# An antibody Fv against a bacterial carrier domain

The binder covered a surface of helices and loops on a bacterial carrier domain-containing protein, where a hydrophobic patch lay among polar and charged side chains. Structures and binding outcomes alike were computed predictions, not measurements.

Target sequence: MPDSEIEPLLDFIRRRLLKQNGVRVDADTPLFERRLIDSINILYLIGYVEKALGRRLTDDEIVMSNFRSARVIATTFLRG

Starting design: VH: QVQLQQSGPELVKPGASVKISCKASGYTFTDYDMSWVKQRPGEGPEWIGRIHLFTGDTSSTGKFKDKATLTADKSSNTAYIHLSSLTSEDSAVYFCAREALLFALEYWGQGTTLTVSS VL: DIQMTQSPASLSASVGEAVTITCRLSENVGTLFAWYQQKQGKSPQLLVYRSDYLAEGVPSRFSGSGSGTQFSLKINSLQPEDFGTYYCQHALQPPRTFGGGTKLEIK

Modelled complex:
Amino acid sequence: MPDSEIEPLLDFIRRRLLKQNGVRVDADTPLFERRLIDSINILYLIGYVEKALGRRLTDDEIVMSNFRSARVIATTFLRG
Amino acid sequence: QVQLQQSGPELVKPGASVKISCKASGYTFTDYDMSWVKQRPGEGPEWIGRIHLFTGDTSSTGKFKDKATLTADKSSNTAYIHLSSLTSEDSAVYFCAREALLFALEYWGQGTTLTVSS
Amino acid sequence: DIQMTQSPASLSASVGEAVTITCRLSENVGTLFAWYQQKQGKSPQLLVYRSDYLAEGVPSRFSGSGSGTQFSLKINSLQPEDFGTYYCQHALQPPRTFGGGTKLEIK
Repeated sequence: MPDSEIEPLLDFIRRRLLKQNGVRVDADTPLFERRLIDSINILYLIGYVEKALGRRLTDDEIVMSNFRSARVIATTFLRG
Repeated sequence: QVQLQQSGPELVKPGASVKISCKASGYTFTDYDMSWVKQRPGEGPEWIGRIHLFTGDTSSTGKFKDKATLTADKSSNTAYIHLSSLTSEDSAVYFCAREALLFALEYWGQGTTLTVSS
Repeated sequence: DIQMTQSPASLSASVGEAVTITCRLSENVGTLFAWYQQKQGKSPQLLVYRSDYLAEGVPSRFSGSGSGTQFSLKINSLQPEDFGTYYCQHALQPPRTFGGGTKLEIK
């Protein structure tokens, strides 16, 4: 997966996490283990993915293993 | 298969303390928060708090801040609730429950009955 | 804390009927909302999350709806195993409080 396909997602994540100044997020940063994602942020993140796909995610897609990092999200849902 | 196995029933005197355990299996323990819920007879569930199992951070209601301490042992995949200065108001069933990605309580332990009796 | 008003507190219905249970909240929780069923002497069981997603194994006669501050659980064509107590819960920031419950009894 080229990093250029991940960068729009990372920019979205960074904008939602800007109020935590000094937090660096790259494609492989573990989003939950570092407490970077809260209730509101996970809804925005799921919304981003659903808008990109043009459909709602299913219950078996809304699981931790699919949302662990920007790379996993992009690889799982956003690759062409 | 996800399982949450809680310790057995407790009968204790007022003023004592108790520690209830919740052993998790079937998933990566530190990937999910663990919540604790109190339910008195004839009443609805009452959310006590949760522990973030990777960092150890906790969040609880103000009502329970001085009553309940949430801890975990990562090496044994076990979460604990420590209840102190027990009174009859603490008599209830206590549940552990694993939070899903969207923070609903997806898997529940079987419950631990605590009876505080003079 | 987000205040939750679950209604009705109790409900009598016959097998085969449809029922609706409602929760209203003091604050917008988006779709971070769940419903649970509890049988006498058992742990609660998750029925619905993200407002309208059925948990695994939950029959399709259950459906959730709503967003923001008002949510509903509907049970179409009640079955004998559906009698028990139902609780709503928001899943926004802690404390993740429960509604007061709806006891569903056989008419």

HC and LC denote the binder's heavy and light chains, each numbered sequentially. Every trial edited the template, meaning the best design so far, and was compared with it.

## The heavy-chain loops and the hydrophobic patch

Trial 1 combined HC Y32P/F54Y with LC R96W. HC Y32 had rested on target M64, HC F54 on target E33, and LC R96 had hydrogen-bonded to target S39. Interaction was predicted to be strongly disfavoured, and no reliable binding pose emerged. Proline may have distorted CDR-H1, or tryptophan crowded the serine, but the edits could not be separated.

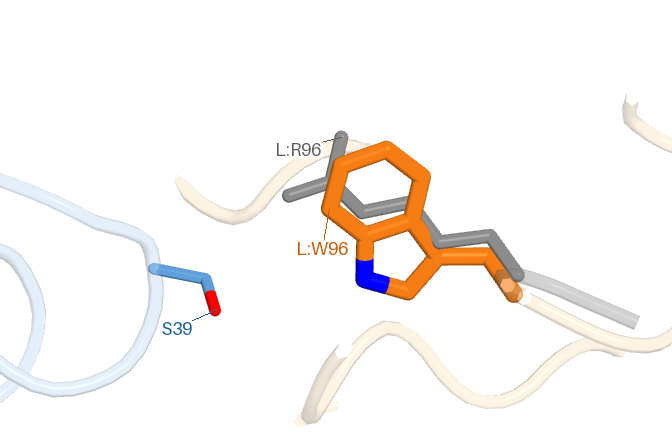
LC R96W near target S39, with the old side chain in gray, the new in orange and target residues in blue. Here and below, any dashes link polar atoms that lie close in one sampled model; some don't hold up in repeat predictions, and the text doesn't count them.

Trial 2 made HC D31N/Y32L/L101R. HC D31 had paired with target R68 beside the like-charged E33, HC Y32 had touched target M64, and HC L101 had nestled among target F32, I42, I62, V63, M64 and F67. Predicted binding was far weaker than the template's, with no dependable pose. Burying arginine's charge among nonpolar side chains was a plausible cause.

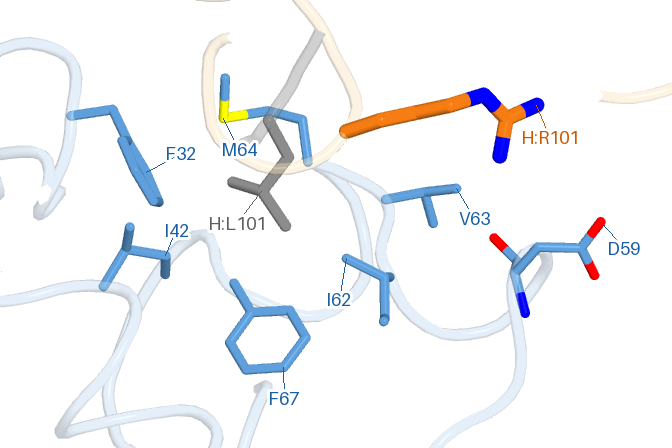
HC L101R, laid onto the template's pose, among target F32, I42, I62, V63, M64 and F67.

Trial 3 made HC F54L/L102T, replacing residues that had contacted target E33 and target I42, I46 and I62, respectively. Predicted affinity stayed about flat, and the template was kept. The pose shifted, HC L54 reached target F32 as well as E33, and HC T102 retained only target I62. New hydrogen bonds from HC D31 to target S65 may have offset the losses, which included its salt bridge to target R68.

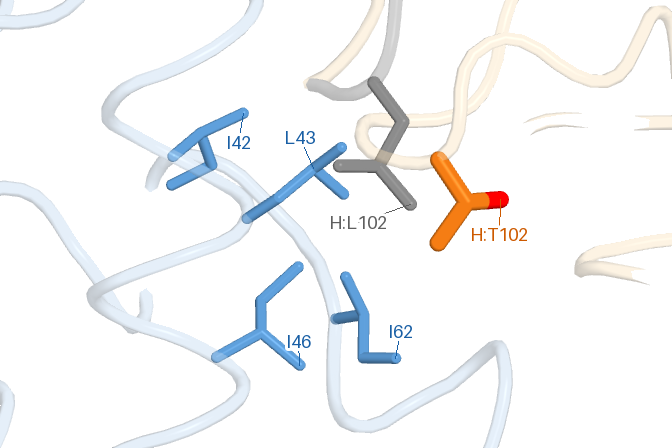
HC L102T beside target I42, L43, I46 and I62.

## The polar rim and the light-chain loops

Trial 4 paired HC R50K with LC Y49N. HC R50 had sat near the like-charged target R35, and framework residue LC Y49 had lain against target D59. The binder was predicted to bind more strongly and became the template. HC K50 made no persistent contact, LC N49 only grazed target D59, and HC Y32 gained a hydrogen bond to the backbone of target M64. Relief of repulsion may have helped, although neither edit was tested alone.

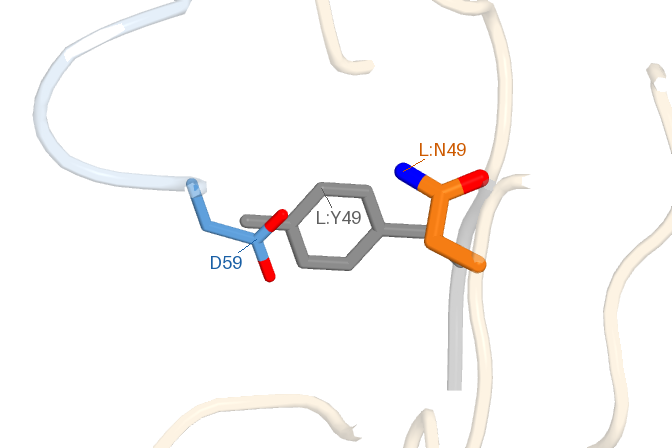
LC Y49N beside target D59.

Trial 5 combined HC H52N with LC T31I/Y53I/L92Y. HC H52 had hydrogen-bonded to the backbone of target F32 and touched target E33 and R35. LC T31 had grazed target L43, LC Y53 had covered target T58 and D59, and LC L92 had packed against target I40 while its backbone bonded to target S39. The modelled interaction was greatly weakened, and no convincing pose remained. Disturbing hydrogen-bonding positions on both chains may have been too costly.

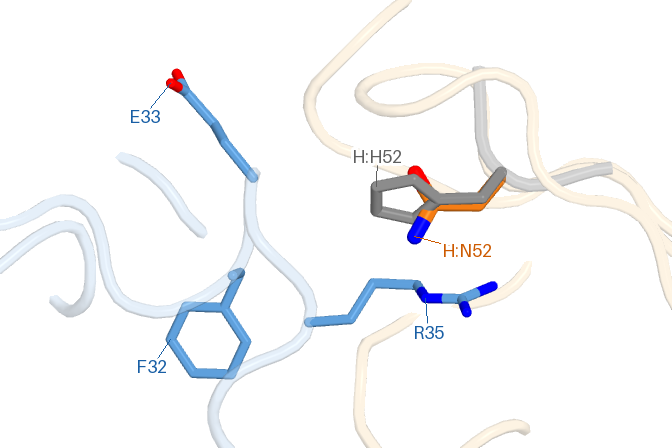
HC H52N, laid onto the template's pose, near target F32, E33 and R35.

Trial 6 made LC N49L/Y53I, where the asparagine had skimmed target D59 and the tyrosine had contacted target T58 and D59. The variant roughly matched the template in predicted binding and was not adopted. Both new side chains met target D59, and the LC E56 backbone gained a hydrogen bond to it, while LC R50 lost one to the backbone of target L57. This edge apparently tolerated aliphatic residues.

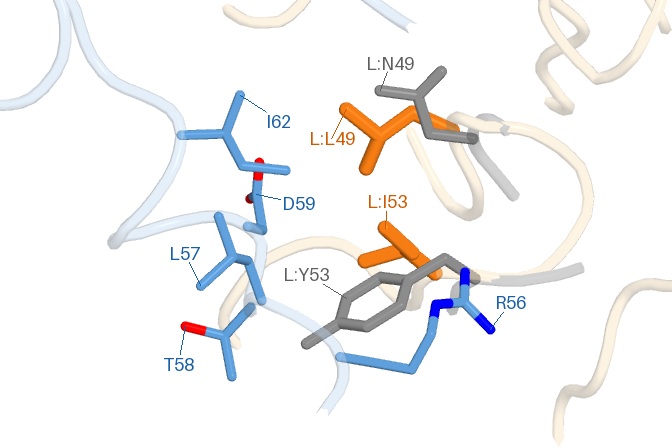
LC N49L/Y53I beside target R56, L57, T58, D59 and I62.

Trial 7 combined HC H52N with LC T31I/Y53T/L92Y, repeating trial 5 with threonine in place of the tyrosine that covered target T58 and D59. Interaction was again predicted to be heavily disfavoured, without a reliable pose. Since a polar residue at LC 53 brought no rescue, and isoleucine had been tolerated in trial 6, suspicion fell on the shared edits.

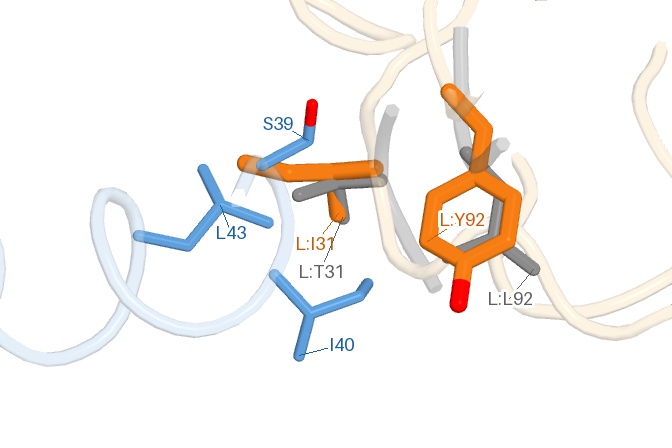
LC T31I/L92Y near target S39, I40 and L43.

Trial 8 combined HC H52N/F54L with LC Y53T/L92Y. It left LC T31 intact and also replaced the phenylalanine lying on target E33. Computed binding strength fell far below the template's, and the pose was again uncertain. HC H52N and LC L92Y were common to trials 5, 7 and 8, suggesting that asparagine could not replace histidine's contacts, that tyrosine was too bulky beside target I40, or both.

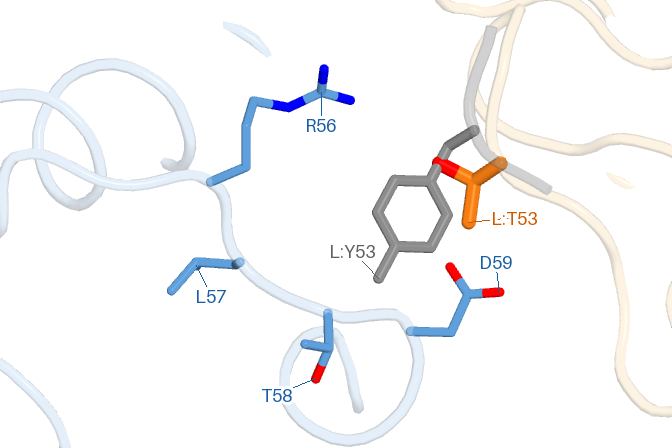
LC Y53T near target R56, L57, T58 and D59.

## The surfaces around target M64 and S39

Trial 9 combined HC D31N/L102T with LC G30L/A91T. HC D31 had touched target M64 between the opposing charges of target E33 and R68, and HC L102 had packed against target I42, I46 and I62. LC G30 had lacked a stable contact, and LC A91 had grazed target S39. Predicted affinity rose, and the variant became the template. LC L30 reached target L43, the LC T91 backbone bonded to target S39, and HC N31 kept target M64 without the charge interactions. These changes probably outweighed the looser fit of HC T102, though none was isolated.

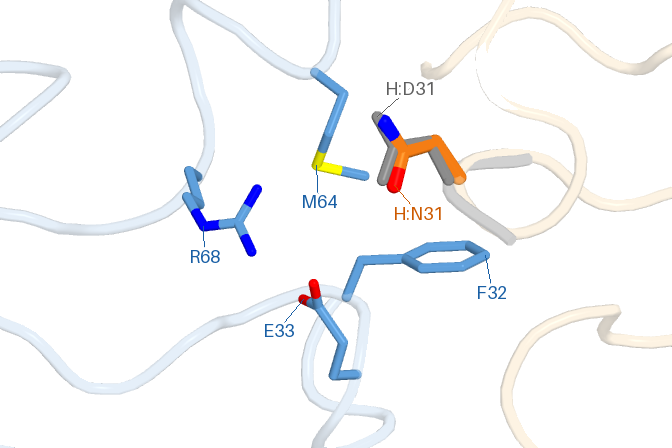
HC D31N near target F32, E33, M64 and R68.

Trial 10 paired HC N31L with LC E56H. HC N31 had contacted target M64, and LC E56 had lain near the like-charged target D60. The binder was predicted to bind with essentially unchanged strength, so the template stood. HC L31 touched target E33, M64 and R68, and LC H56 brushed target D59. Extra contact and less repulsion brought no clear benefit, perhaps because both sites were peripheral.

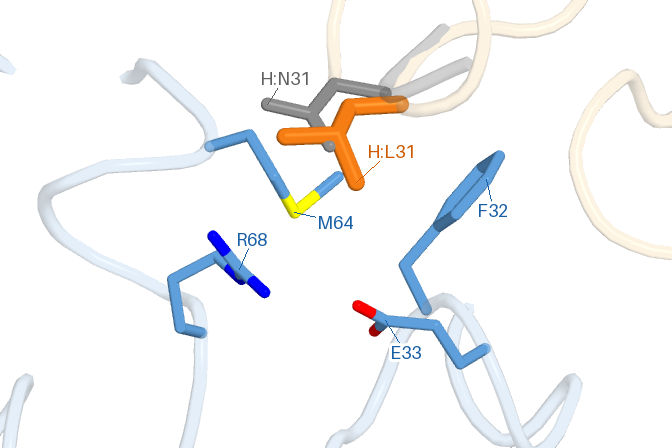
HC N31L near target F32, E33, M64 and R68.

Trial 11 made HC T55I/L101P/F103W/E106R. HC T55 had touched target R35, and HC L101 target I62, V63, M64 and F67. HC F103 had covered target I37, D38, S39 and I42, while HC E106 had neighboured the like-charged target D59. The modelled interaction was severely weakened. HC R106 formed a salt bridge with target D60, but HC P101 lost target M64 and F67, HC W103 kept only target S39, and HC H52 left target F32. The new ion pair apparently could not repay the lost packing.

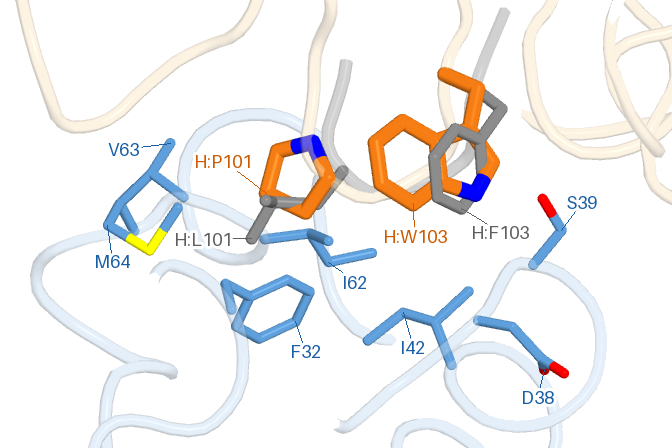
HC L101P/F103W among target F32, S39, I42, I62, V63 and M64.

Trial 12 combined HC F103G with LC T31I/L92H. HC F103 had spanned target I37, D38, S39 and I42, LC T31 had grazed target L43, and LC L92 had engaged target S39 and I40. The variant outperformed the template in predicted binding and replaced it. HC G103 scarcely met the target, but HC L101 regained target I42. LC I31 packed against target L43, and LC H92 and Q93 against target I40. Removing the ring may have let neighbouring residues settle closer, while isoleucine added nonpolar contact.

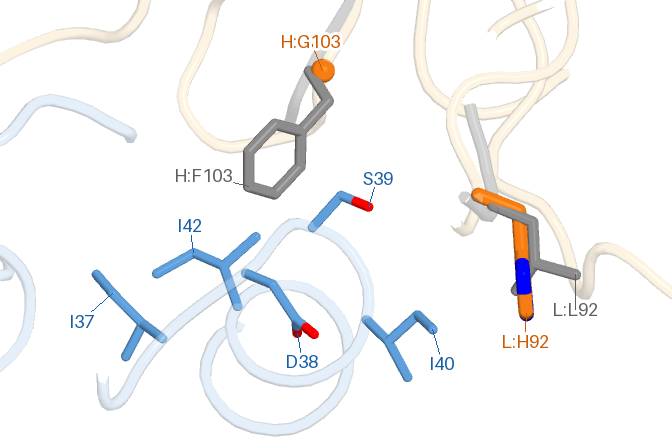
HC F103G and LC L92H near target I37, D38, S39, I40 and I42.

## The hydrophobic patch and its borders

Trial 13 made HC T55H/L101Y. HC T55 had rested on target R35, and HC L101 on target I42, I62, V63, M64 and F67. Interaction was predicted to be disfavoured. HC H55 gained a hydrogen bond to the backbone of target E33, while HC Y101 traded target I62 and F67 for F32 and I37. HC H52 and D57 both lost packing against target R35, so the larger rings may have displaced their neighbours.

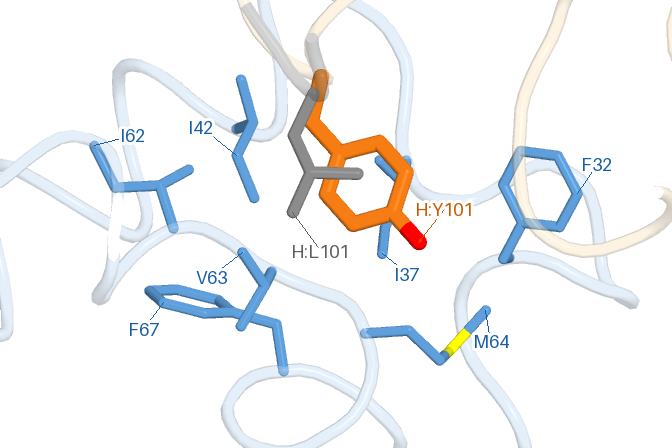
HC L101Y among target F32, I37, I42, I62, V63, M64 and F67.

Trial 14 combined HC Y32E/T102S with LC L32I. HC Y32 had packed and hydrogen-bonded at target M64, HC T102 had lightly touched target S39, I42, I46 and I62, and LC L32 had contacted target S39, I40 and L43. Predicted binding was much weaker than the template's. LC I32 kept those partners, but HC E32 touched only target V63, HC S102 disengaged, and HC H52 lost its bond to target F32. Losing the tyrosine's hold on target M64 probably contributed.

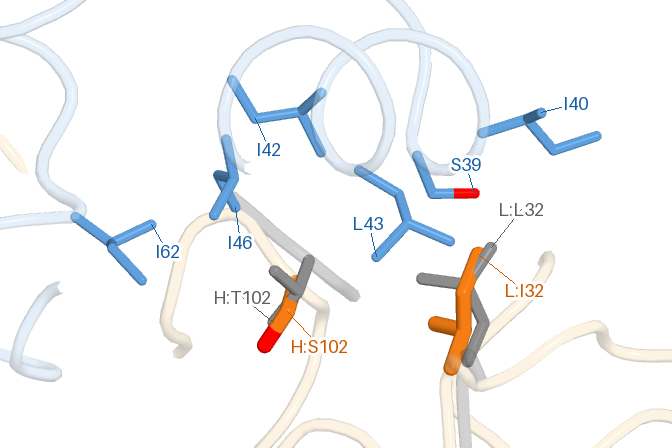
LC L32I and HC T102S near target S39, I40, I42, L43, I46 and I62.

Trial 15 combined HC T102N with LC N49R/T91Q/Q93Y. HC T102 had skimmed the hydrophobic patch and LC N49 target D59, while the LC T91 backbone had bonded to target S39 and LC Q93 had touched target I40. Predicted affinity dropped steeply. LC Q91 and Y93 preserved their contacts, LC R49 gained a salt bridge to target D59, and HC N102 grazed only target S39 and I42. The contacts did not explain so large a loss.

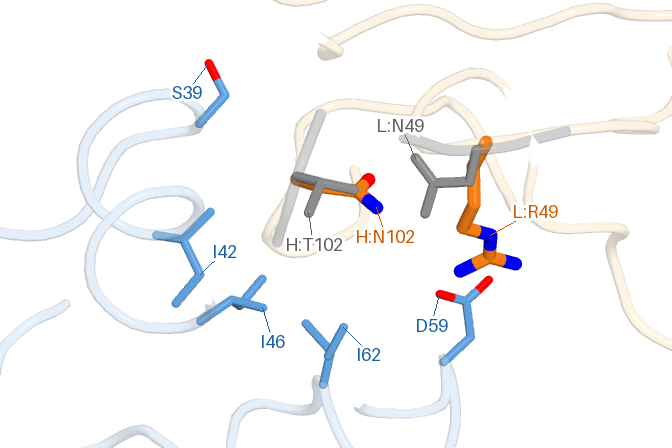
HC T102N and LC N49R near target S39, I42, I46, D59 and I62.

Trial 16 combined HC F54W with LC L30K/L32I. HC F54 had lain on target F32 and E33, LC L30 on target L43, and LC L32 on target S39, I40 and L43. The binder was predicted to bind much less strongly. HC W54 hydrogen-bonded to target E33 and extended to target M64 and R68, possibly displacing HC Y32, which lost target M64. LC K30 left target L43 for I40 and Y44, and LC I32 lost target I40.

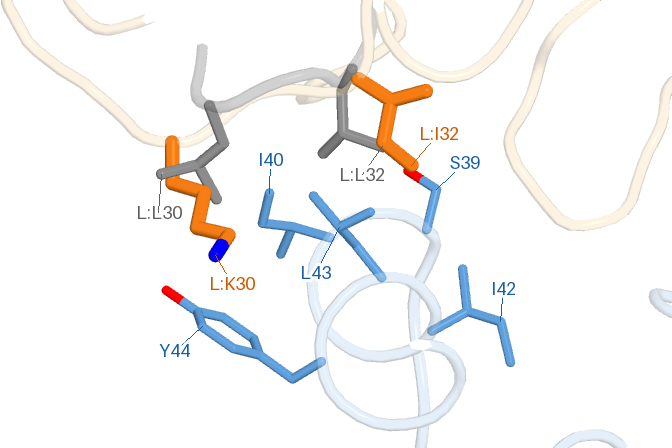
LC L30K/L32I near target S39, I40, I42, L43 and Y44.

## The loops bearing target R35 and R56

Trial 17 made HC D33G/D57G/G103A. HC D33 had packed against target F32, HC D57 had formed a salt bridge with target R35, and HC G103 had just reached target S39. The modelled interaction was weakened. HC G33 lost contact, HC G57 only brushed target R35, and HC A103 added no partner. The missing ion pair and packing were likely causes, and two more glycines may have loosened the loops.

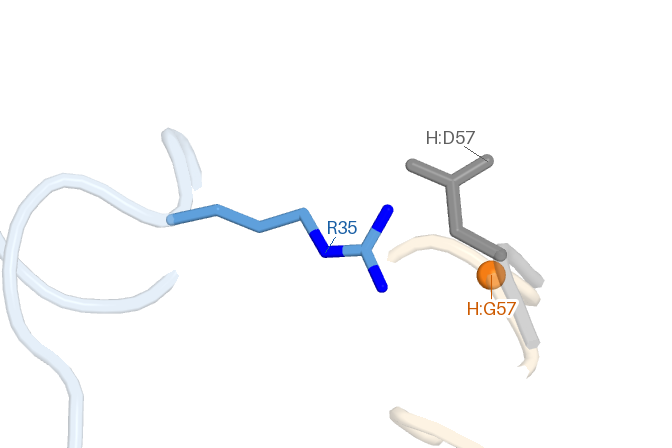
HC D57G beside target R35.

Trial 18 combined HC D57K with LC R50Y/D52E. HC D57 had paired with target R35, and LC D52 with target R56. LC R50, though near the like-charged target R56, had bridged target E50 and D59, bonded to the target L57 backbone and touched target I62. The variant badly underperformed the template in predicted binding and gave no trustworthy pose. Facing an arginine with lysine while removing two other salt bridges probably spoiled the charge complementarity.

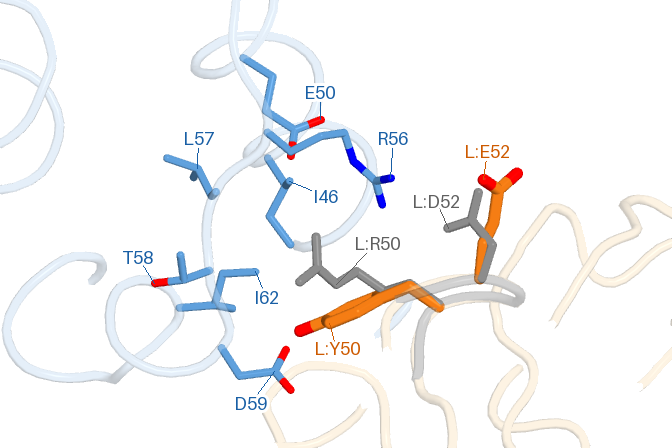
LC R50Y/D52E, laid onto the template's pose, near target E50, R56, L57, D59 and I62.

## The resulting interface

The best design came from trial 12 and carried HC D31N/R50K/L102T/F103G and LC G30L/T31I/Y49N/A91T/L92H. Its interface was modelled with confidence, and its predicted binding far exceeded that of the starting design.

Final sequence: VH: QVQLQQSGPELVKPGASVKISCKASGYTFTNYDMSWVKQRPGEGPEWIGKIHLFTGDTSSTGKFKDKATLTADKSSNTAYIHLSSLTSEDSAVYFCAREALTGALEYWGQGTTLTVSS VL: DIQMTQSPASLSASVGEAVTITCRLSENVLILFAWYQQKQGKSPQLLVNRSDYLAEGVPSRFSGSGSGTQFSLKINSLQPEDFGTYYCQHTHQPPRTFGGGTKLEIK

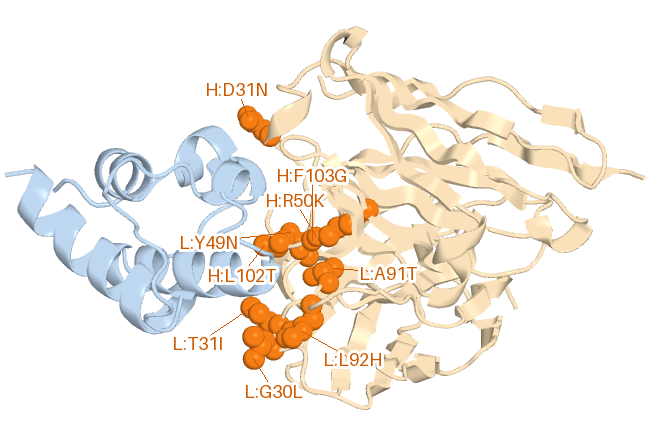
The final complex, with the target pale blue, the binder pale orange and side chains that differ from the start as orange spheres.

## What the target favoured

Because edits always came in groups, preferences at single positions remained inferences. The predictions favoured leucine at HC 101, against target I42, I62, V63, M64 and F67, with threonine tolerated at HC 102 and glycine at HC 103. They also favoured aliphatic residues at LC 30–32 over target L43, histidine at LC 92 beside target I40, and a backbone hydrogen bond from LC 91 to target S39.

Around this centre, the preferred designs kept HC Y32 and H52, whose rings combined packing with hydrogen bonds to the backbone of target M64 and F32. They also kept complementary charges: HC D57 opposite target R35, LC D52 opposite target R56, and LC R50 opposite target E50 and D59. HC 31 and LC 53 and 56 appeared more permissive.

The predictions argued against arginine, proline or tyrosine at HC 101, larger rings at HC 54 or 103, and the pairing of HC H52N with LC L92Y. Every variant that replaced HC Y32, HC D57 or LC L32 also fared worse. New salt bridges to target D59 or D60 did not rescue their designs, so preserving the central packing and existing polar contacts appeared the safer course.